Biochemist: The target is a PqqD family protein from Streptomyces, and the binder is a nanobody. Residues are numbered sequentially along each chain.
Target sequence: MTARYRRNDQIIDRVEPDGEYFLFNPITAKFNKLNRIAGLVWEVLGETHELDGLTDAVFKRVKGVDRSTLEADLRRLLDDMESRDLVVVDA
Starting nanobody: QVQLVESGGGLAKPGGSLRLSCVATGTILLLLLAGWYRQAPGKDRELVAEIDLGGPTNYADSVKGRFTISRDDAKNAVYLQMSDLKSEDTAVYYCNILALLLEGMNRRLPRYWGQGTRVTVSS

Structure prediction before any mutation:
């Protein structure tokens, strides 16, 4: 069984013309401004992904990092986003 | 149908004070982020001050200690108290908000800009 990641569907999002994402959780009243990499992950999670597929999708859109390093960074990022109620993990 | 009504700009002398006001009209559920930007002639628009939902503030280094942003959620308003004005504060000041809006059954987070209000600081 491999974990699957998806957006918390309660989140209201906005993307700016420069690609910056703002997220609002109307249940907790928490507002989040995403950095570039977190915004990319959020965008890709418009569809549910396992870590491997998410890493592949993000890897196509970044430069200057090897895939194994990116995957490790994304695992840490996803844990953070889950702790902030932005991402849901289904095992 | 949401409009930002800005006021309070004008001419000031160095060391003087002005208070900018920005009132959002129309049906807004909540102001999430509100702020003031400025653009001096020949320069890029820059953030001056912003205030998040719940009160956290952020200021450009050039205005810290001289300007104070505040909000009044009952009026859907944001204010910039400008004190100890300097000639380098001369610019057009733009109000900006990120709001929660209900449009039919959908919740949206639109961003609105004011038309700008001119502040001129000269002796």
């Amino acid at each position: 069984m491999t974990a699957r990641y998806r957006r918390n569907d309660q989140i209201i999002d906005r993307v700016e013309p420069d690609g910056e994402y703002f997220l609002f959780n109307p249940i907790t009243a928490k507002f989040n401004k995403l950095n570039r990499i977190a915004g990319l992950v959020w965008e890709v999670l418009g569809e549910t992904h396992e870590l491997d597929g998410l890493t592949d999708a993000v890897f196509k859109r970044v430069k200057g990092v090897d895939r194994s390093t990116l995957e490790a960074d994304l695992r840490r990022l996803l844990d953070d986003m889950e702790s902030r109620d932005l991402v849901v993990v289904d095992a | 149908q949401v409009q930002l009504v800005e006021s309070g700009g004008g001419l000031a002398k160095p060391g003087g004070s002005l208070r900018l006001s920005c009132v959002a009209t129309g049906t807004i559920l909540l102001l999430l982020l509100a702020g003031w930007y400025r653009q001096a002639p020949g320069k890029d628009r820059e953030l001056v001050a912003e205030i998040d939902l719940g009160g956290p503030t952020n200021y450009a280094d050039s205005v810290k200690g001289r300007f104070t942003i505040s909000r009044d959620d009952a009026k859907n308003a944001v204010y910039l108290q400008m004190s100890d004005l300097k000639s380098e504060d001369t610019a057009v000041y733009y109000c900006n908000i990120l709001a929660l809006l209900l449009e039919g059954m959908n919740r949206r987070l639109p961003r609105y800009w004011g038309q700008g209000t001119r502040v001129t600081v000269s002796s």
Every change in binding we discuss is a computational model's prediction, not an observation.

Biochemist: Take the starting nanobody and change leucine 53 to glycine in CDR2 and leucine 109 to arginine in CDR3. Leu53 only grazes the target's Phe24 and Ala29, while Leu109 lies against its Ile12, Asp13, Arg14 and Phe24 and makes a backbone hydrogen bond to Arg14. Is this pair likely to be harmful to binding?

Structural biologist: Yes, likely harmful. The model finds no placement it trusts, so there are no new contacts to read. One plausible contributor is Arg109, which brings a positive charge towards the target's own Arg14. The starting design stays the best so far.

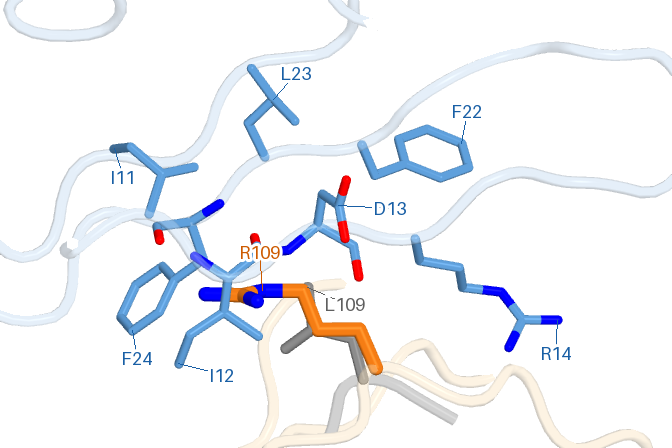
Close-up of leucine 109 to arginine near target residues Ile12, Asp13, Arg14 and Phe24, with the old side chain gray, the new one orange and the target blue. In every panel, a dashed line is a polar contact in that particular model; the description keeps to bonds found in a majority of the models.

Biochemist: Now leucine 53 to lysine, with arginine 111 to tyrosine in CDR3. Arg111 forms a salt bridge with the target's Glu16 and lies along it, but also sits near the like-charged Arg14. Would this hurt the interaction with the target?

Structural biologist: Yes, it likely hurts it. Again the predicted pose is unreliable. Lys53 would put a charge beside nonpolar Phe24 and Ala29, which may contribute, but the two edits can't be separated. Neither is kept.

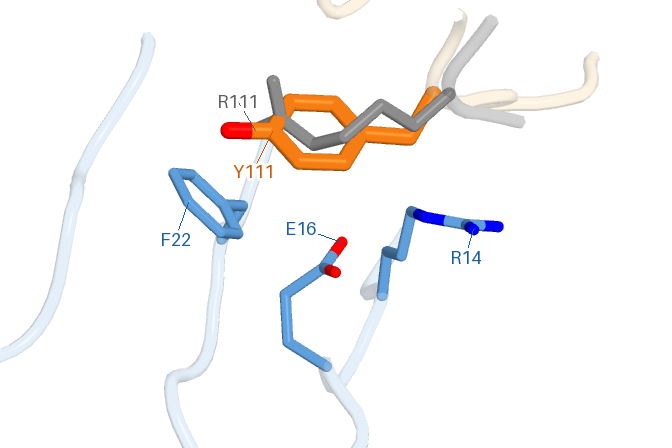
Close-up of arginine 111 to tyrosine near target residues Arg14, Glu16 and Phe22.

Biochemist: Keep Leu53, then, and try leucine 32 to proline in CDR1 with arginine 111 to tryptophan. Leu32 sits against the target's Phe24 and Phe31, and Arg111 has the Glu16 salt bridge. Does binding get worse or better with this variant?

Structural biologist: Worse, most likely. The model can't place the complex dependably, so the contacts offer no explanation, and neither edit can be singled out. The starting design still leads.

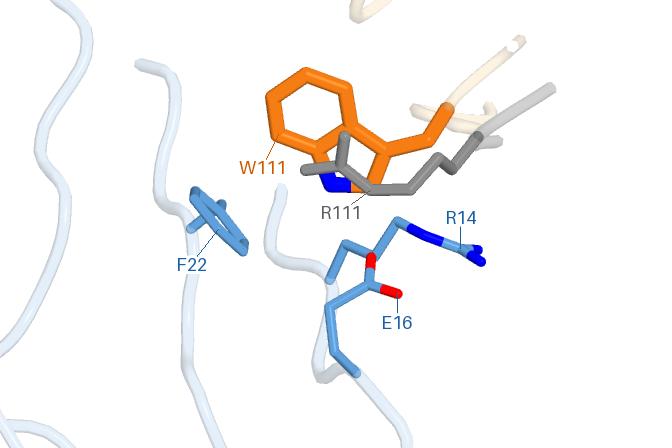
Close-up of arginine 111 to tryptophan near target residues Arg14, Glu16 and Phe22.

Biochemist: I only have budget for variants that improve binding. Does arginine 107 to asparagine plus arginine 111 to valine qualify? Both are in CDR3. Arg107 covers the target's Ile12, and Arg111 pairs with Glu16.

Structural biologist: It doesn't; predicted binding goes down, and once more without a trustworthy pose. Asn107 is shorter than arginine and may cover Ile12 less well, though Val111 changed alongside it. The best design so far is unchanged.

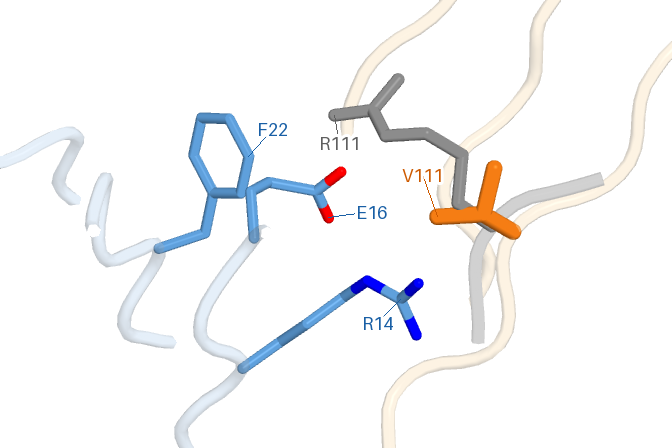
Close-up of arginine 111 to valine near target residues Arg14, Glu16 and Phe22.

Biochemist: Let's pair leucine 32 to proline with aspartate 52 to glutamate in CDR2. Leu32 touches the target's Phe24 and Phe31, and Asp52 has no lasting contact. Is that likely to be harmful?

Structural biologist: No, likely beneficial. Pro32 keeps both phenylalanines, and Glu52 now reaches Phe31, perhaps because it is longer than aspartate. Elsewhere in the binder, Leu53 settles against Phe24 and Ala29 and Leu100 gains Ile12, while Leu109 gives up Asp13 and Phe24. The edits share the credit, and both carry forward.

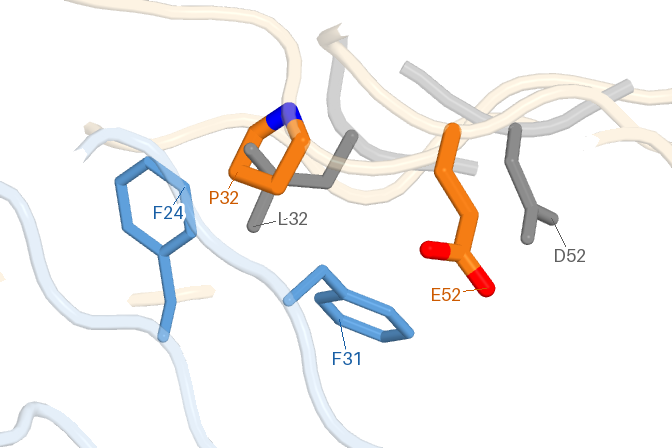
Close-up of leucine 32 to proline and aspartate 52 to glutamate near target residues Phe24 and Phe31.

Biochemist: On that new best, consider leucine 30 to glycine in CDR1 and leucine 53 to phenylalanine. Leu30 rests on the target's Phe24, and Leu53 on Phe24 and Ala29. Is the interaction likely to suffer?

Structural biologist: It probably does; the variant is predicted to bind worse. Gly30 loses its contact, and Phe53 holds Ala29 but not Phe24. Glycine has no side chain to offer a nonpolar neighbor, which may be part of it. Both edits are dropped.

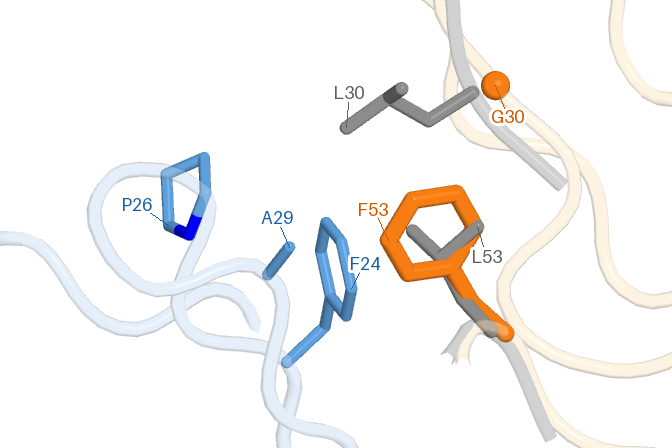
Close-up of leucine 53 to phenylalanine and leucine 30 to glycine near target residues Phe24, Pro26 and Ala29.

Biochemist: Next, three CDR3 edits: glutamate 103 to arginine, proline 110 to glutamate and arginine 111 to phenylalanine. Glu103 is away from the target, Pro110 just brushes Arg14, and Arg111 keeps its salt bridge with Glu16 and its awkward closeness to Arg14. Better or worse?

Structural biologist: Better, most likely. Phe111 trades the salt bridge for contact with the target's Arg14, Glu16 and Phe22, and the binder's Leu109 regains Asp13 and Phe24. Arg103 and Glu110 change little at the interface. A nonpolar ring probably suits Phe22, but tyrosine and tryptophan did poorly here in other company, so this is no rule for aromatics. All three edits carry forward.

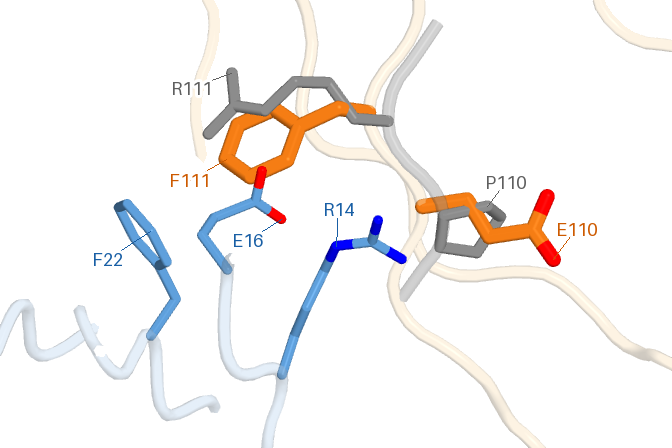
Close-up of arginine 111 to phenylalanine and proline 110 to glutamate near target residues Arg14, Glu16 and Phe22.

Biochemist: With those in place, does leucine 30 to alanine plus leucine 53 to isoleucine qualify as an improvement? Both leucines lie against the target's Phe24.

Structural biologist: It qualifies; predicted binding goes up, and by a large margin. Ala30 and Ile53 both keep Phe24, while the binder's Pro32 gains contact with Phe31 and Leu33 with Phe22. Compact nonpolar side chains seem to suit this patch, though the contact changes look modest for so large a gain. Both edits join the best design so far.

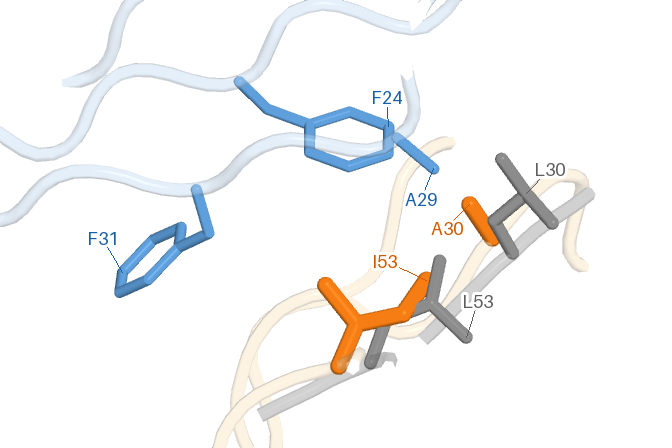
Close-up of leucine 53 to isoleucine and leucine 30 to alanine near target residues Phe24, Ala29 and Phe31.

Biochemist: Starting from there, would asparagine 106 to lysine and arginine 108 to glutamate in CDR3 be harmful? Asn106 has no lasting contact, and Arg108 is only marginally in touch with the target's Ile12.

Structural biologist: No, likely neutral. Lys106 still finds no partner, and Glu108 stays at the margin of Ile12. The binder's Glu110 gains a salt bridge with Arg14, yet the prediction hardly moves. Both edited positions seem peripheral. The edits are not carried forward.

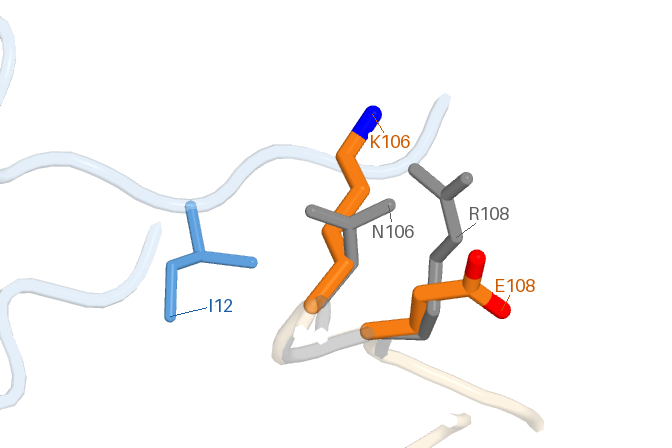
Close-up of arginine 108 to glutamate and asparagine 106 to lysine near target residue Ile12.

Biochemist: Would glutamate 50 to threonine, leucine 98 to isoleucine and arginine 108 to alanine hurt the interaction? Glu50, in CDR2, forms a salt bridge with the target's Lys33; Leu98, in CDR3, sits on Phe22 and Phe31; Arg108 is marginal.

Structural biologist: Yes, it likely hurts it badly. Thr50 has no lasting contact, whereas Ile98 keeps both phenylalanines and Ala108 stays marginal. Glu110 pairs with Arg14 again, but Leu33 loses Phe22. Losing the negative partner for Lys33 is a likely contributor, not an isolated cause. The best design so far stands.

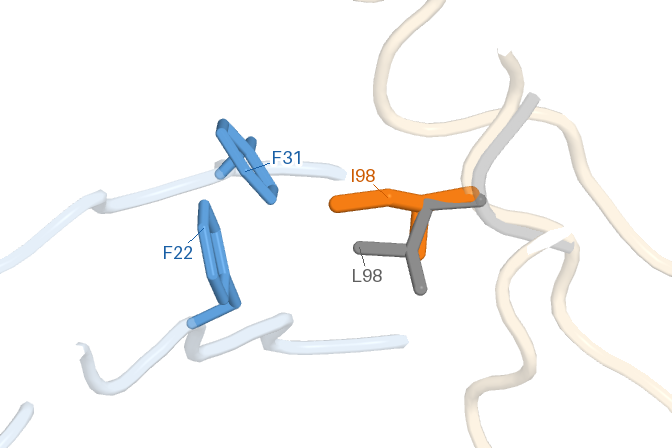
Close-up of leucine 98 to isoleucine near target residues Phe22 and Phe31.

Biochemist: What about leucine 98 to tyrosine with glutamate 110 to isoleucine? Leu98 covers the target's Phe22 and Phe31, and Glu110 barely meets Arg14. Does binding get better or worse?

Structural biologist: Worse, most likely, and by a lot. Tyr98 actually gains contacts, touching Arg14, Glu16, Phe22 and Phe31 and hydrogen bonding to Glu16. Ile110 remains marginal. But the binder's Phe111 loses Glu16 and Phe22, and Leu109 loses Asp13. The larger tyrosine may be crowding its neighbors. Neither edit is kept.

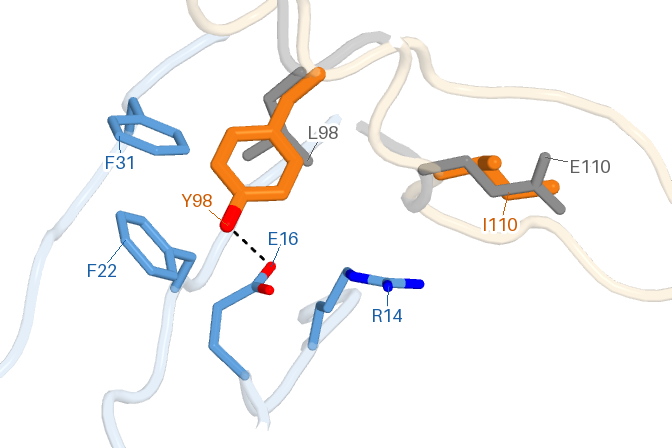
Close-up of leucine 98 to tyrosine and glutamate 110 to isoleucine near target residues Arg14, Glu16, Phe22 and Phe31.

Biochemist: Does glutamate 50 to aspartate plus leucine 109 to glycine earn a place in my budget? Glu50 pairs with the target's Lys33. Leu109 touches Ile12, Asp13, Arg14 and Phe24, with its backbone hydrogen bonded to Arg14.

Structural biologist: It doesn't; predicted binding drops sharply, and the pose can't be relied on. Asp50 keeps the charge but is shorter, and Gly109 removes a nonpolar side chain from a busy spot. Either could matter. The best design so far is unchanged.

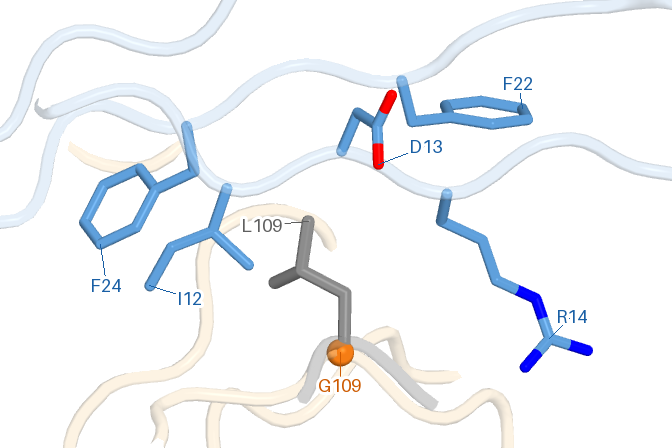
Close-up of leucine 109 to glycine, laid onto the earlier design's pose, near target residues Ile12, Asp13, Arg14 and Phe24.

Biochemist: Consider leucine 33 to glycine in CDR1, with leucine 98 to glutamine and leucine 109 to phenylalanine. Leu33 and Leu98 both cover the target's Phe22 and Phe31; Leu109 has the contacts you just heard. Likely harmful?

Structural biologist: Yes, likely very harmful, with no dependable pose. Gly33 and Gln98 together take nonpolar surface away from two phenylalanines, a reasonable suspect, though Phe109 changed too. None of the three is kept.

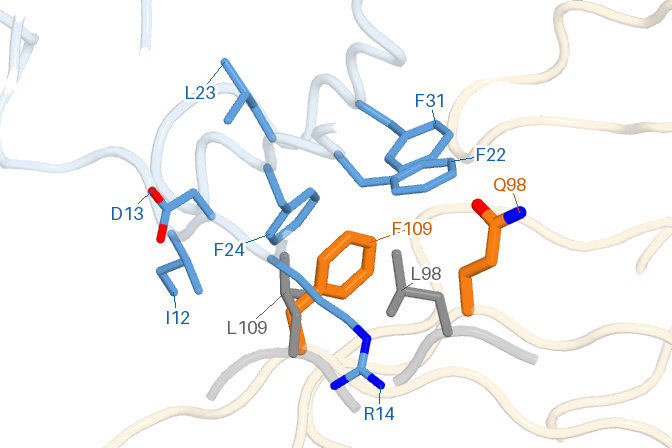
Close-up of leucine 109 to phenylalanine and leucine 98 to glutamine near target residues Ile12, Arg14, Phe22, Phe24 and Phe31.

Biochemist: A gentler change at 33, then: leucine 33 to isoleucine, with leucine 109 to lysine. Leu33 meets the target's Phe22 and Phe31, and Leu109 spans Ile12 to Arg14 and Phe24. Will that hurt?

Structural biologist: Yes, it probably hurts a great deal, and the model can't settle the pose. Lys109, like arginine there earlier, would bring positive charge towards Arg14, a likely part of the problem. The best design so far remains.

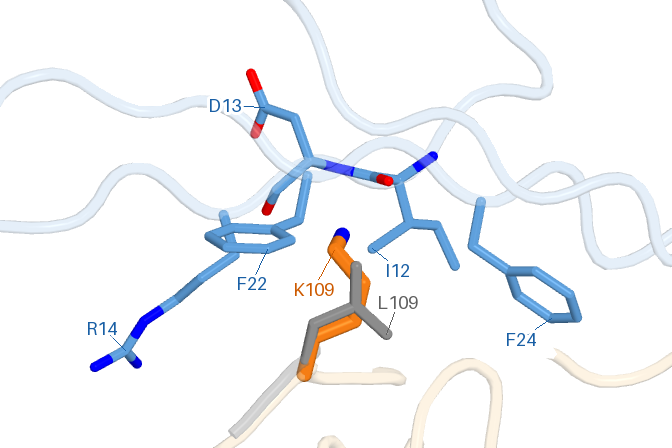
Close-up of leucine 109 to lysine, laid onto the earlier design's pose, near target residues Ile12, Asp13, Arg14 and Phe24.

Biochemist: Now arginine 107 to tyrosine, leucine 109 to isoleucine and phenylalanine 111 to arginine. Arg107 covers the target's Ile12, Leu109 is the hub we know, and Phe111 lies on Glu16 and Phe22. Better or worse?

Structural biologist: Worse, most likely. Tyr107 holds Ile12. Ile109 keeps Ile12, Arg14 and the backbone hydrogen bond but loses Asp13 and Phe24. Arg111 restores the Glu16 salt bridge, again near Arg14, and gives up Phe22, which Leu33 also loses. Reduced nonpolar contact is the likely theme. All three edits are dropped.

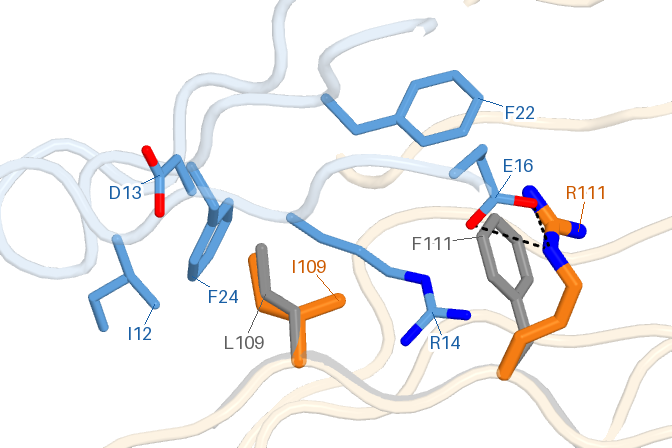
Close-up of leucine 109 to isoleucine and phenylalanine 111 to arginine near target residues Ile12, Asp13, Arg14, Glu16, Phe22 and Phe24.

Biochemist: Does proline 32 to glutamate, glutamate 50 to glutamine and arginine 107 to phenylalanine qualify? Pro32 touches the target's Phe24 and Phe31, Glu50 pairs with Lys33, and Arg107 covers Ile12.

Structural biologist: It doesn't; predicted binding falls steeply, with no reliable pose. Glu32 would set a charge against two phenylalanines, and Gln50 lacks the charge that pairs with Lys33. Both fit the result, but neither is isolated. The best design so far holds.

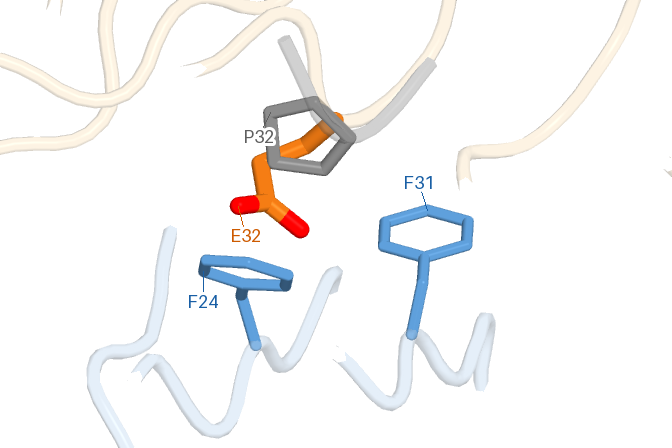
Close-up of proline 32 to glutamate, laid onto the earlier design's pose, near target residues Phe24 and Phe31.

Biochemist: Is leucine 33 to isoleucine, arginine 107 to tyrosine and leucine 109 to tyrosine likely to be harmful? The old residues cover the target's Phe22 and Phe31, its Ile12, and the Ile12 to Arg14 stretch with Phe24, respectively.

Structural biologist: Yes, likely very harmful, and the pose is again uncertain. Tyr109 is bulkier and more polar than leucine, which may not suit that spot, but the contacts can't confirm it. Nothing is carried forward.

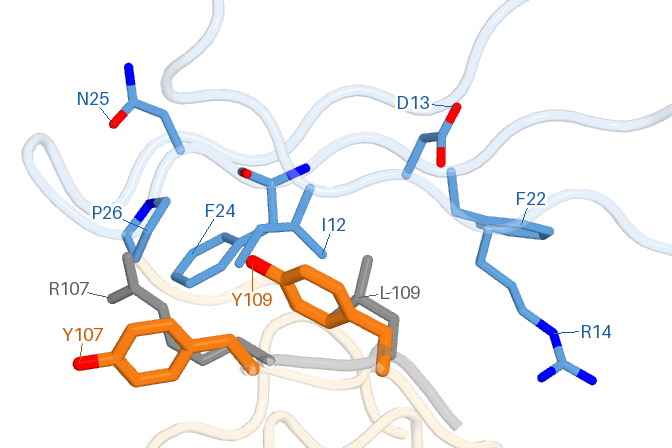
Close-up of leucine 109 to tyrosine and arginine 107 to tyrosine, laid onto the earlier design's pose, near target residues Ile12, Arg14, Phe24 and Pro26.

Biochemist: And leucine 33 to glutamate, glutamate 50 to isoleucine and leucine 100 to glutamate? Leu33 meets the target's Phe22 and Phe31, Glu50 pairs with Lys33, and Leu100, in CDR3, lies on Ile12 and Phe24. Would the interaction suffer?

Structural biologist: Yes, severely, by the prediction. None of the three new residues keeps a lasting contact, the binder shifts on the target, and Leu109 loses Asp13. Placing acids at two nonpolar contacts while removing the one that pairs with Lys33 plausibly explains it. The best design so far stays.

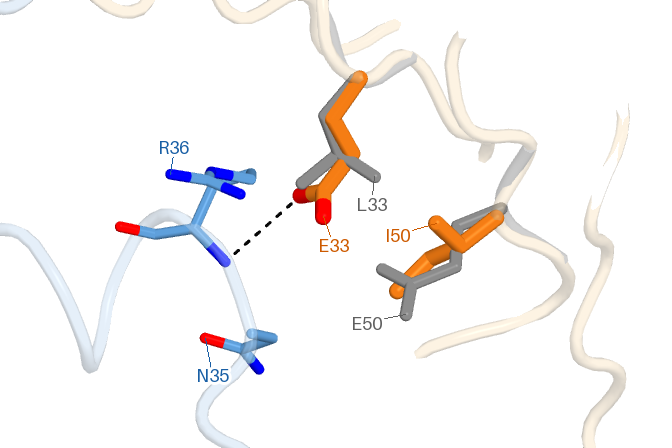
Close-up of leucine 33 to glutamate and glutamate 50 to isoleucine, with the old binder laid onto the new pose and target residues Asn35 and Arg36 drawn.

Biochemist: Try glutamate 52 to tryptophan, leucine 98 to valine and arginine 107 to lysine. Glu52 touches the target's Phe31, Leu98 its Phe22 and Phe31, and Arg107 its Ile12. Better or worse?

Structural biologist: Worse, most likely, and by a wide margin. Trp52 covers Phe31 and adds Lys33, and Lys107 keeps Ile12. But Val98 retains only Phe31, Leu33 also loses Phe22, and Leu109 loses Asp13. Valine's smaller size may leave Phe22 poorly covered. The edits are not kept.

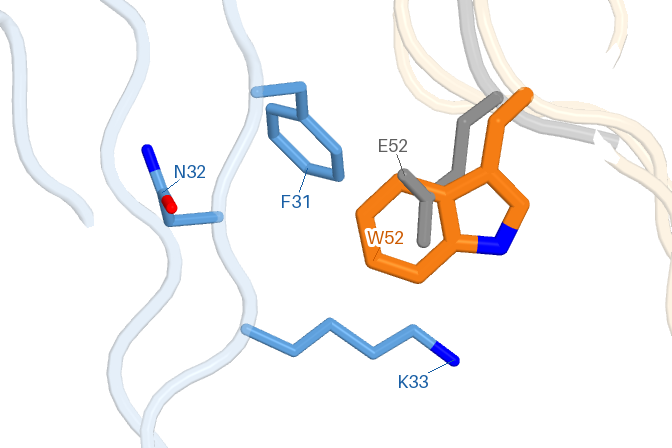
Close-up of glutamate 52 to tryptophan near target residues Phe31, Asn32 and Lys33.

Biochemist: Which design finishes as the overall best?

Structural biologist: The one reached with alanine 30 and isoleucine 53. It also carries Pro32, Glu52, Arg103, Glu110 and Phe111, and is predicted to bind far better than the start.
Final nanobody: QVQLVESGGGLAKPGGSLRLSCVATGTILALPLAGWYRQAPGKDRELVAEIEIGGPTNYADSVKGRFTISRDDAKNAVYLQMSDLKSEDTAVYYCNILALLLRGMNRRLEFYWGQGTRVTVSS

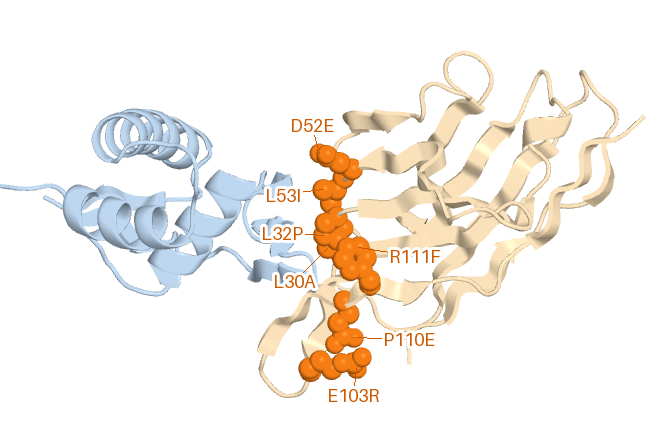
The whole final complex, with the target pale blue, the binder pale orange and the side chains that differ from the start shown as orange spheres.

Biochemist: So what does this target want from a binder?

Structural biologist: The predictions favor a nonpolar surface over the target's Phe22, Phe24 and Phe31, framed by a few polar contacts. On the binder, Leu33 and Leu98 cover Phe22 and Phe31, and every replacement tried at either comes out far worse, though always alongside other edits. Ala30, Pro32 and Ile53 suit the Phe24 side; glycine at 30 or 53, and charge at 32 or 53, appear only in losing variants. Leu100 should stay nonpolar, as far as one combined trial can show.

Biochemist: And the rest?

Structural biologist: Keep Leu109, which links Ile12, Asp13, Arg14 and Phe24; all six substitutes appear in losing variants, and positive charge near Arg14 looks especially unwise. Keep Glu50 for Lys33, and Glu52 for Phe31. Arg107 is best left on Ile12, though its own effect is never isolated. At 111, phenylalanine is favored over arginine, but its gain came with two other edits. Avoid judging a residue by its own contacts alone: Tyr98 and Trp52 both gained some, and their variants were still predicted to bind far worse.